Side-chain swaps in an antibody Fv modelled against an SCP-2 sterol transfer family protein

The starting design is an antibody Fv modelled against an SCP-2 sterol transfer family protein from a Gammaproteobacteria bacterium. All structures and outcomes here come from computation, and none is measured.

Target sequence: MGFKFLSDEWFAEVDKIREEAGDLEIPEQLADLKLNLVITEAPQGDAQMLMNGGNIEKGNDPDCATTLTVPYDLAKKLFIDGDNQAAMQGFMSGQIKVDGDMSKLMSMQTVQPSDKQQELQEKIRSMTEA

Starting design: VH: EVKLVESGGGLVKPGGSLKLSCAASGFEDPLYLESWVRQTADKRLEWVASILLSLLEFYSGSVKGRFTISRDIARNILYLQMSSLRSEDTAMYYCARRENTGEIKEYWGQGTLVTVSA VL: DVVVTQTPLSLPVSLGDQASISCRSSQSGSDDNGIPFVEWYLQKPGQSPKLLIYKNSARDSGVPDRFSGSGSGTDFTLKISRVEAEDLGVYYCFQILGENNTFGGGTKLEIK

Modelled complex:
């Protein structure tokens, strides 16, 4: 049906979709945003992702100033489903840990992803197993 | 020294408006989660609103559509714009800030009193 | 809508006693309910509330180990193994469940 979130097959499909999309026209201010994501309690073990310019990559960047640690089911709600209520509960309840400098993330509220980035995200969402 | 100070409380008639402020000092790190919590005279506490990462706004059902939480990032001030005020909005309003870097740190102000009376 | 019931409303103790406070929620009224998380706060006279316990059982920094939180689902408990004078005040539970963030009614811990 779809690909399991954070599986090797899921990352491979994300890479394929991103490569097929070509130039994403990433806004310059968003291009500077990097966030390491450590996903705990995943079925295949803990996973590492990088949000880079609004796009998801496998692995962490050791030079990145900010790391979010998030449980698997919550990470899927946040980054695949776009669930703001789950974000609120995760931060308020203490499920989400933040390490490092969040100043660039806080400035992003005035920056929209490009239309091409939004199309890419929708393709990723649609191929991710519910 | 970390400090939160609320202001802007006062007496207002039903249907009126007030804007509360919460000035923060002594914080060097980015804003994480900031909230307004109110306490009525019978000592009941009620969560009112939160703003996450100075971006996502959340409201209790009792104030949704009437109150707006917002942030001045440069001045490090949290706001609560209250409109269509009712007598049940009478309370001491606290601001609170929470961070989680592996250990929760939570800070509260002293409160500012809002009285809604004819 | 979610109702959070805290019992007892008043809990008179002698110093050194064990104290136990219950926090019970009615049910979720939200479509997107996660697993509930409960926090416990102490408010002393003239002060704002202070966090004691988060994520049901994790103690905040500096909170003595005589405080313990437990429970799951709809039923949560705060225990104080040996009450000291500094523990007196009003205790509140706070339930975080989806978009429903609800305080209990409070429990006044006081000397007999």
């Amino acid at each position: 049906m779809g690909f399991k979130f954070l599986s090797d097959e899921w990352f491979a499909e994300v890479d394929k979709i991103r490569e097929e999309a070509g130039d994403l026209e990433i806004p310059e201010q968003l291009a500077d945003l990097k966030l390491n994501l450590v996903i705990t309690e995943a079925p295949q073990g803990d996973a590492q992702m990088l949000m880079n310019g609004g796009n998801i990559e496998k692995g962490n960047d050791p030079d990145c100033a900010t790391t979010l640690t998030v449980p698997y089911d919550l990470a899927k709600k946040l980054f695949i489903d776009g669930d703001n209520q789950a974000a609120m509960q995760g931060f308020m309840s203490g499920q989400i840990k933040v390490d490092g400098d969040m100043s660039k993330l806080m400035s992003m509220q005035t920056v929209q992803p490009s239309d091409k980035q939004q199309e890419l995200q929708e393709k990723i969402r649609s191929m991710t197993e519910a | 020294e970390v400090k939160l100070v609320e202001s802007g409380g006062g007496l207002v008639k039903p249907g009126g408006s007030l804007k509360l402020s919460c000035a923060a000092s002594g914080f060097e790190d980015p804003l994480y989660l900031e909230s307004w919590v109110r306490q009525t005279a019978d000592k009941r506490l009620e969560w009112v609103a939160s703003i996450l990462l100075s971006l996502l706004e959340f409201y209790s059902g009792s104030v949704k559509g009437r109150f707006t939480i917002s942030r001045d990032i440069a001045r490090n001030i949290l706001y609560l714009q209250m409109s269509s005020l009712r007598s049940e909005d009478t309370a001491m309003y606290y601001c609170a800030r929470r961070e989680n870097t592996g250990e929760i740190k939570e800070y509260w102000g002293q409160g500012t009193l809002v009285t809604v009376s004819a | 809508d979610v109702v959070v019931t805290q019992t007892p409303l008043s809990l008179p103790v002698s110093l050194g006693d064990q104290a136990s406070i219950s926090c019970r929620s009615s049910q979720s009224g939200s479509d997107d309910n996660g697993i509930p998380f409960v926090e416990w706060y102490l408010q002393k006279p003239g002060q704002s509330p202070k966090l004691l316990i988060y994520k049901n059982s994790a103690r905040d920094s500096g909170v003595p180990d005589r405080f313990s939180g437990s429970g799951s689902g709809t039923d949560f408990t705060l225990k104080i193994s040996r009450v000291e004078a500094e523990d007196l005040g009003v205790y509140y539970c706070f339930q975080i469940l989806g978009e429903n963030n609800t305080f209990g009614g409070g429990t006044k811990l006081e000397i007999k």

Numbering runs sequentially along each chain, and residues without a chain label are the target's. The Fv sits on a helical face displaying M88, F91 and M92. Heavy-chain Y32, L33, L52 and F58 cover this greasy patch and its surroundings, while heavy-chain R98 and N100 hydrogen-bond to the target backbone. The light-chain loops lie along Q85, Q89, M92 and S93. Each design is made from, and compared with, the reference: the best design so far.

Design 1. Judged against the reference, heavy-chain L55→D with R98→D confers no appreciable change in predicted binding. The leucine rests on Q109, whereas its replacement only grazes T110. The arginine's hydrogen bond to the M92 backbone goes, but heavy-chain Y32 gains one to the F91 backbone, perhaps compensating. Neither swap is kept.

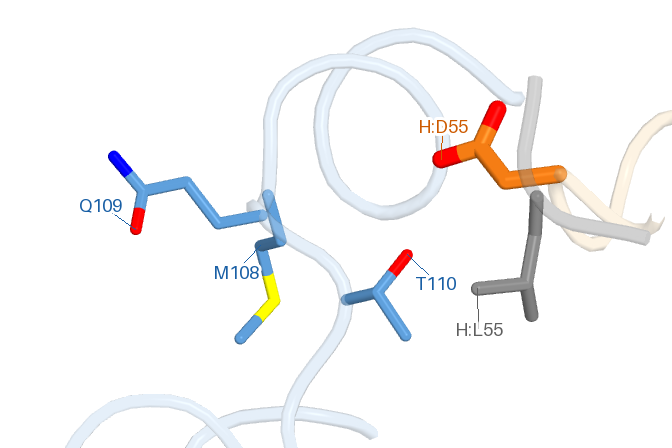
Heavy-chain L55→D near target Q109 and T110, with the old side chain gray, the new one orange and target residues blue. Only one of the repeated predictions is pictured each time, with dashes for its possible hydrogen bonds; some don't hold up in repeat predictions, and the text doesn't count them.

Design 2. In the mutant with heavy-chain L53→F and light-chain E99→D, predicted binding is preserved. The leucine only skims the target, while the larger ring lies against L68, F91, I96, V98 and M102. The aspartate adds a hydrogen bond to Q85. Losses elsewhere, including the backbone pairing of heavy-chain N100 with V98, may offset these gains. The reference stands.

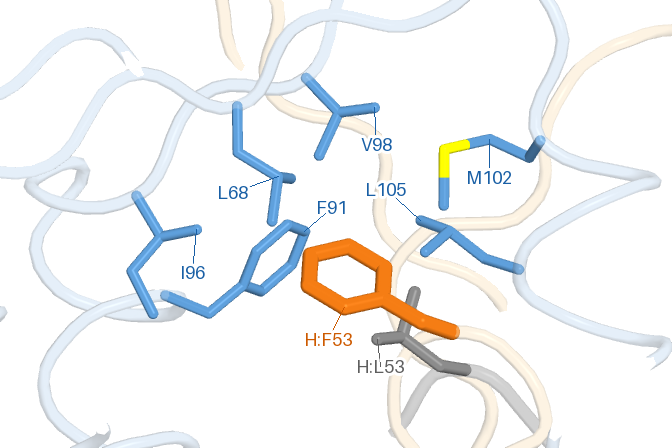
Heavy-chain L53→F among target L68, F91, I96, V98 and M102.

Design 3. After heavy-chain S54→G and F58→Y with light-chain G98→S, modelled binding remains comparable. The tyrosine keeps the ring's contacts with N84 and M88 and adds a hydrogen bond to the N84 backbone. The new serine lacks its predecessor's backbone bond to Q89, and the serine removed had little contact to lose. The trade looks even, and nothing is carried forward.

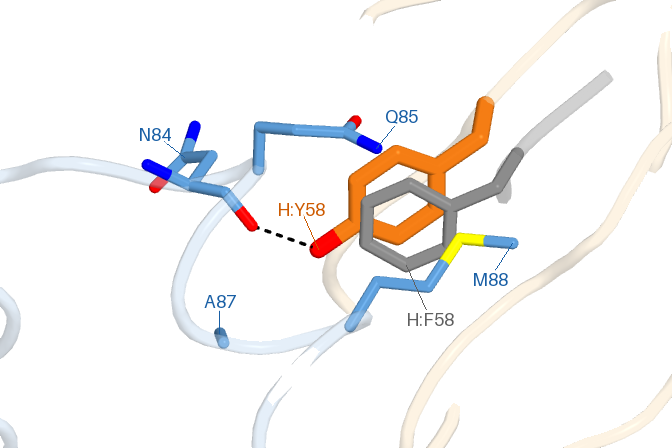
Heavy-chain F58→Y beside target N84 and M88.

Design 4. With heavy-chain F58→I and R98→I, the Fv is expected to bind about as well as before. In a shifted pose, the first isoleucine still covers N84 and M88, suggesting that this site needs no aromatic ring. The second trades the arginine's bond to the M92 backbone for nonpolar contact with F91 and M92. The reference is unchanged.

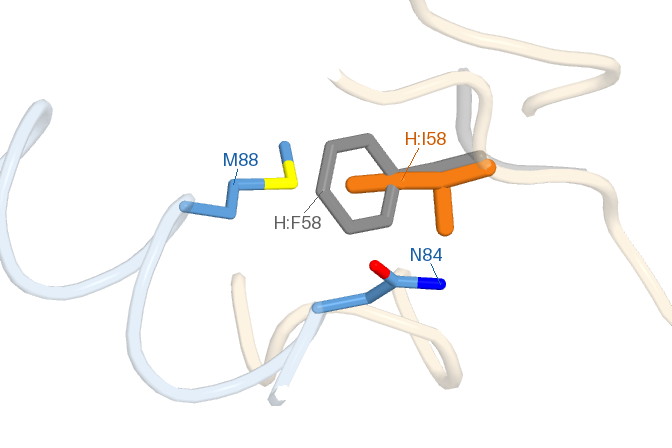
Heavy-chain F58→I by target N84 and M88, with the old binder laid onto the new pose.

Design 5. Heavy-chain L53→F with light-chain N33→S and F37→L is predicted to be beneficial for binding. The pose shifts, and the new phenylalanine settles on F91 and I96, as does heavy-chain L31 on I96, K97 and V98. The light-chain leucine meets Q89 where the old ring lay on S93 and Q95; the serine merely brushes Q95. Since the same phenylalanine brings no net gain in design 2, the benefit may depend on its partners. This design becomes the reference.

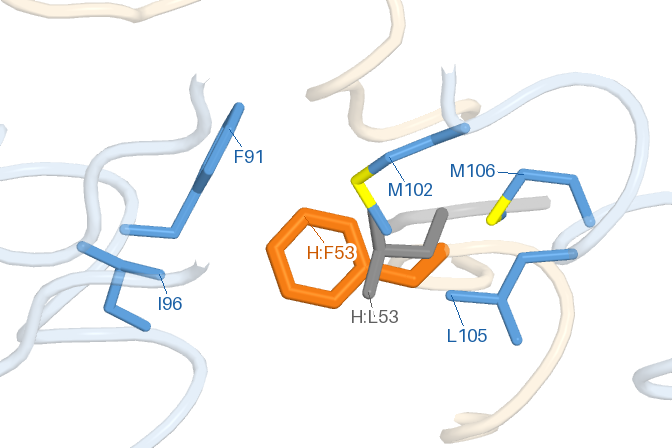
Heavy-chain L53→F near target F91 and I96.

Design 6. Relative to that reference, heavy-chain R98→H with N100→E confers improved predicted binding. The arginine lies against F91 and M92 and the asparagine bonds to their backbones, yet both replacements make only glancing contact. Meanwhile, heavy-chain Y32 gains F91 and M102, and heavy-chain F53 gains V98. Easing this loop's contact may let the aromatic rings seat better. Both swaps enter the reference.

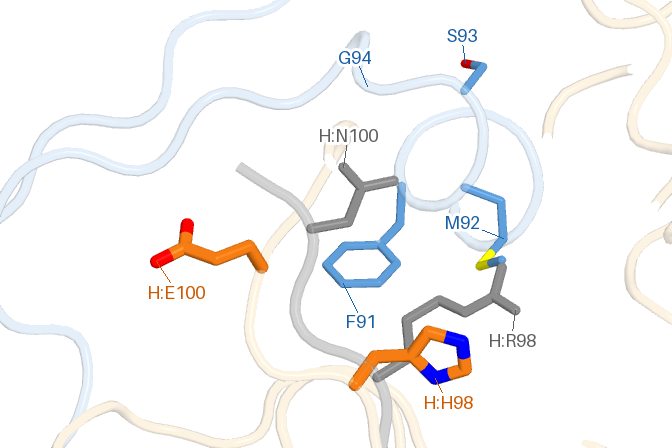
Heavy-chain R98→H and N100→E beside target F91 and M92.

Design 7. In the mutant with heavy-chain H98→R and light-chain E39→R, predicted binding is greatly diminished. Both arginines bond to the M92 backbone, which their predecessors hardly reach. However, the pose shifts, separating heavy-chain L33 from M88 and heavy-chain F53 from V98. Two bulky cations so close together may crowd the nonpolar patch. The pair is dropped.

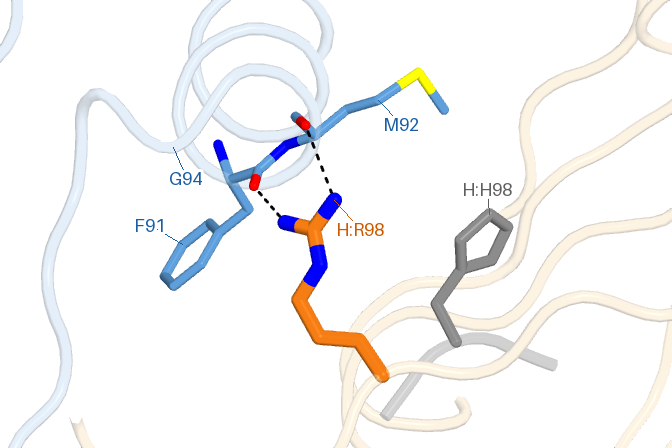
Heavy-chain H98→R near target F91, M92 and G94.

Design 8. After heavy-chain L33→G, L52→F and S54→P, modelled binding deteriorates. Glycine gives up the leucine's hold on M88, F91 and M92, and proline loses the serine's contact with M106. The phenylalanine takes over M88, F91 and M92, but the pose moves and heavy-chain Y32 leaves M102 and M106. Covering the same patch from another position appears insufficient, and the reference stays.

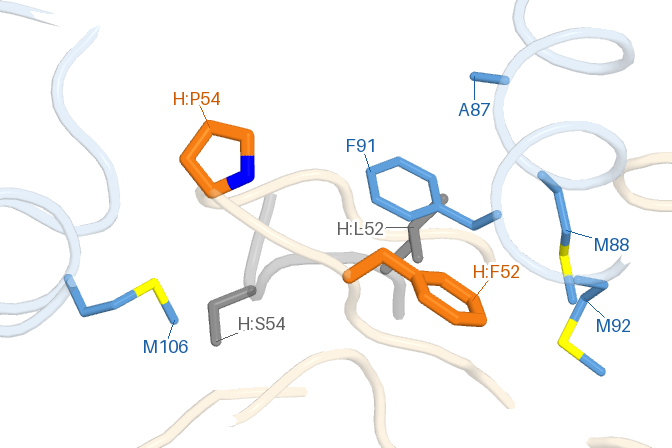
Heavy-chain L52→F and S54→P with target M88, F91, M92 and M106.

Design 9. With heavy-chain L33→A and light-chain D32→Y, the Fv is expected to bind worse. Alanine retains F91 but falls short of M88 and M92, and heavy-chain Y32 and F53 lose contacts too. The new tyrosine finds no stable partner, where the aspartate only grazes K77. The shortened leucine is the likelier cause, though it is not isolated. Neither swap is retained.

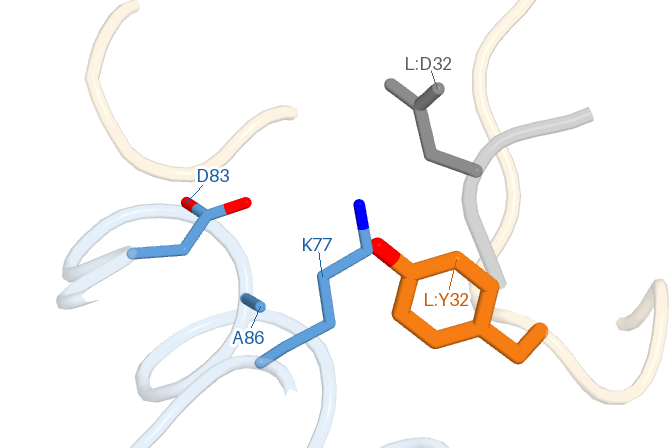
Light-chain D32→Y near target K77, D83 and A86, with the old binder laid onto the new pose.

Design 10. Heavy-chain S54→K with light-chain K55→D and E99→S is predicted to be detrimental to binding. The new lysine extends from M106 to Q109, and the new serine adds a backbone bond to Q85. The short aspartate, however, loses the old lysine's bond to the S93 backbone, plausibly because a carboxylate cannot donate to a carbonyl. Light-chain L97 also releases Q85 and Q89. The reference holds.

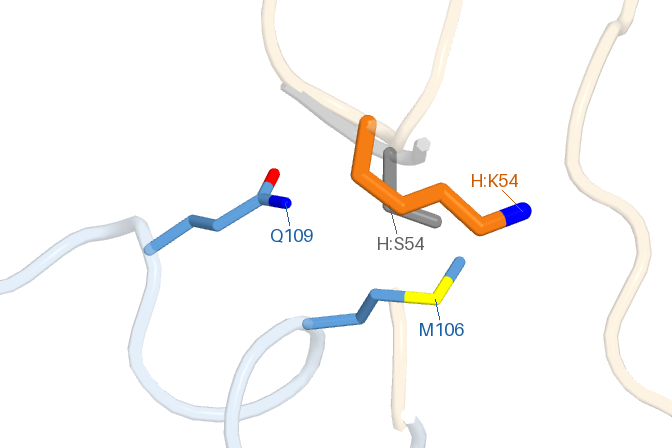
Heavy-chain S54→K beside target M106 and Q109.

Design 11. Against the reference, light-chain D32→F with I96→V confers essentially no change in predicted binding. The ring exchanges a faint contact with K77 for packing against L74 and Q95, and valine meets M92 just as isoleucine does. Added contact at the rim seems to count for little. The swaps are not adopted.

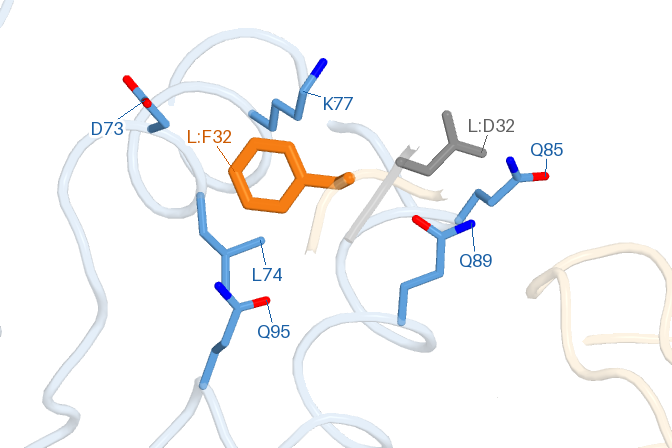
Light-chain D32→F near target L74, K77 and Q95.

Design 12. In the mutant with heavy-chain L52→N and light-chain L97→I, predicted binding is sharply diminished. No reliable pose emerges, so there are no new contacts to explain the result. In the reference, the heavy-chain leucine covers A87 and F91, a surface that would poorly suit a polar amide. The light-chain leucine bonds to Q85 and Q89 through its backbone, which a β-branched residue might distort. Both leucines stay.

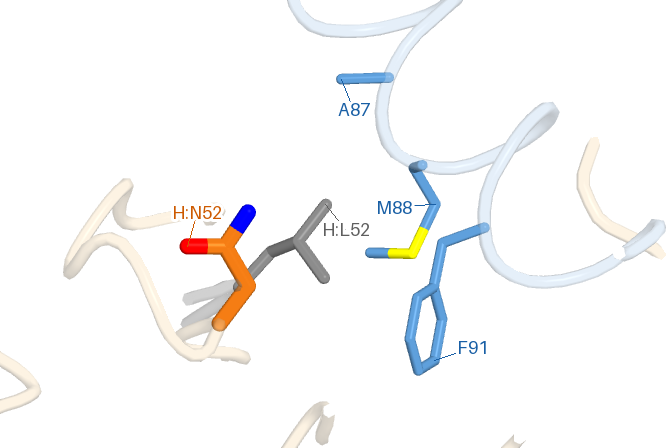
Heavy-chain L52→N near target A87, M88 and F91, with the variant laid onto the earlier design's pose.

Design 13. After heavy-chain Y32→T and L56→H, modelled binding deteriorates severely. Tyrosine spans F91, V98, M102 and M106, whereas the small threonine reaches only F91, and the pose shifts. Histidine keeps the leucine's contact with N84 and adds a hydrogen bond to it, so the missing ring is the more probable cause. The design is set aside.

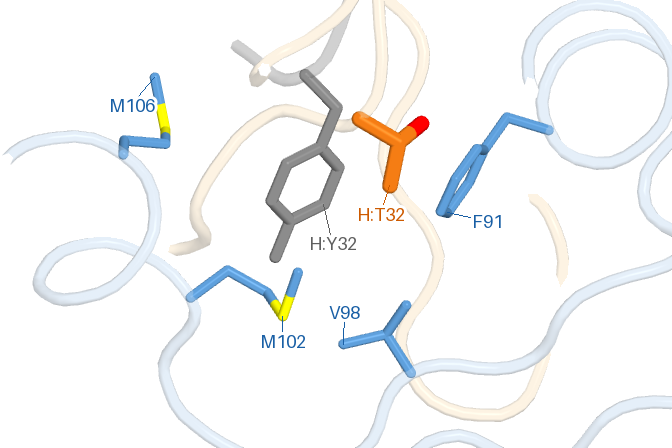
Heavy-chain Y32→T against target F91, V98, M102 and M106.

Design 14. With heavy-chain G102→L and light-chain I96→T and L97→N, the Fv is expected to bind worse. Threonine loses the isoleucine's contact with M92, which the similarly sized but nonpolar valine keeps in design 11. Asparagine loses the backbone bonds to Q85 and Q89. The new leucine finds no lasting contact where glycine skirts F91, S93 and G94. Any of these could contribute, and none is kept.

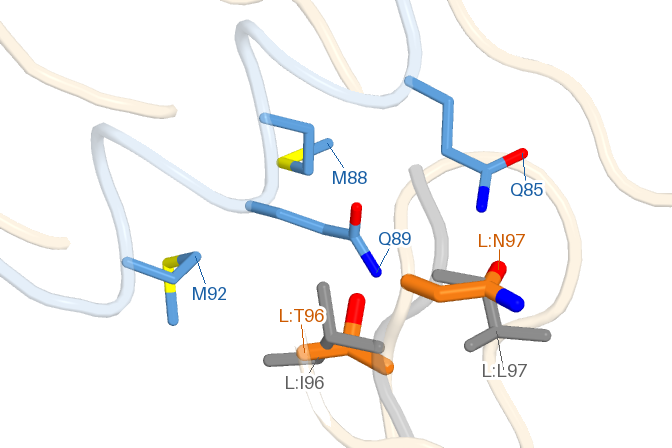
Light-chain I96→T and L97→N beside target Q85, M88, Q89 and M92.

Design 15. Heavy-chain L33→G with L56→I is predicted to be strongly detrimental to binding. Isoleucine preserves the contact with N84, but glycine abandons M88 and M92 and scarcely reaches F91. Heavy-chain Y32 and F53 lose contacts as in design 9, suggesting that heavy-chain L33 also steadies these rings. The reference is retained.

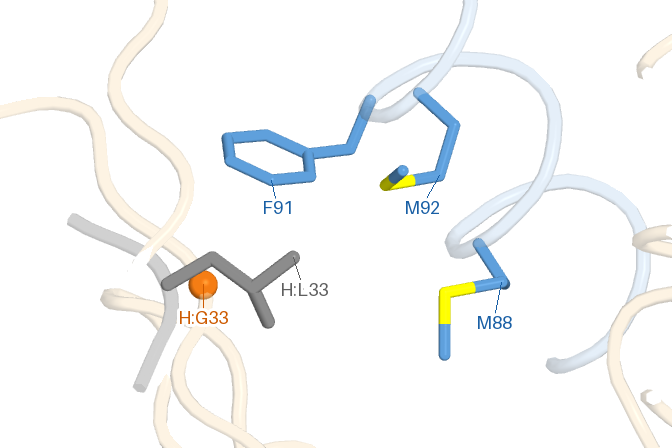
Heavy-chain L33→G facing target M88, F91 and M92.

Design 16. Judged against the reference, heavy-chain L33→I, L52→G and S54→R confer greatly diminished predicted binding. Isoleucine maintains contact with M88, F91 and M92, but glycine vacates A87 and F91, and arginine trades M106 for a backbone bond to Q109. The pose shifts, and heavy-chain Y32 leaves F91 and M102. Removing heavy-chain L52 is a plausible cause, in keeping with designs 8 and 12. These swaps are discarded.

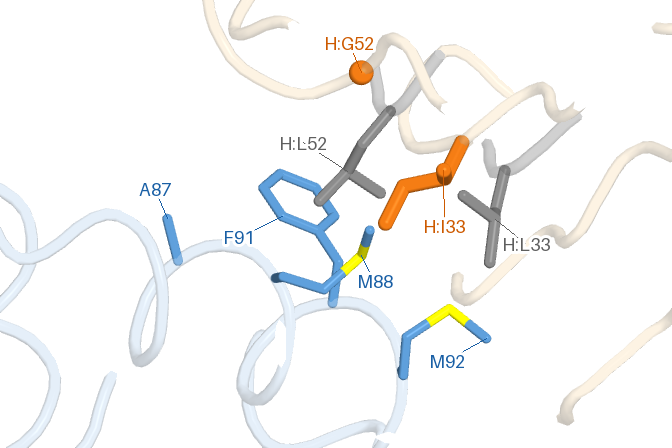
Heavy-chain L33→I and L52→G with target A87, M88, F91 and M92.

The best overall is design 6, carrying heavy-chain L53→F, R98→H and N100→E with light-chain N33→S and F37→L. It is predicted to bind far better than the starting design, with moderate confidence in the modelled interface.

Final design: VH: EVKLVESGGGLVKPGGSLKLSCAASGFEDPLYLESWVRQTADKRLEWVASILFSLLEFYSGSVKGRFTISRDIARNILYLQMSSLRSEDTAMYYCARHEETGEIKEYWGQGTLVTVSA VL: DVVVTQTPLSLPVSLGDQASISCRSSQSGSDDSGIPLVEWYLQKPGQSPKLLIYKNSARDSGVPDRFSGSGSGTDFTLKISRVEAEDLGVYYCFQILGENNTFGGGTKLEIK

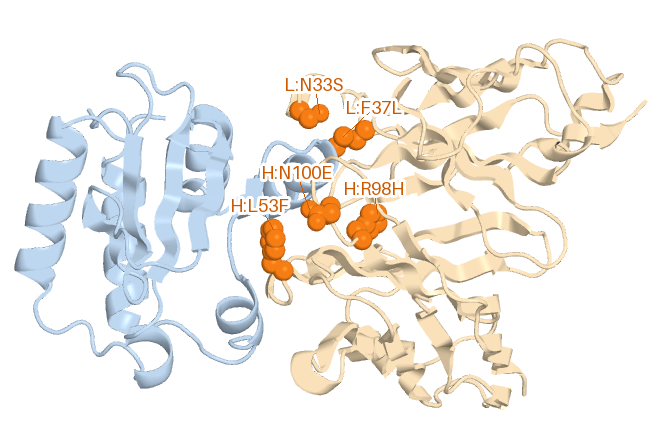
The whole final complex, with the target pale blue, the binder pale orange and side chains that differ from the start as orange spheres.

The predictions favor close nonpolar coverage of target M88, F91 and M92, extending to V98, M102 and M106. Heavy-chain positions 32 and 53 suit aromatic rings, and positions 33 and 52 suit leucine. Heavy-chain position 58 tolerates aromatic or aliphatic bulk, and light-chain positions 37 and 96 suit aliphatic side chains beside target M92. Around this core, the favored design bonds to the target backbone through heavy-chain T101 and light-chain K55, and to target Q85 and Q89 through the light-chain L97 backbone.

Because every swap is tested alongside others, these assignments are inferences. The predictions disfavor shrinking heavy-chain Y32 or L33, replacing heavy-chain L52, pairing arginines at heavy-chain 98 and light-chain 39, and placing polar side chains at light-chain 96 and 97 together. Extra hydrogen bonds do not appear to repay lost packing on the target's hydrophobic face.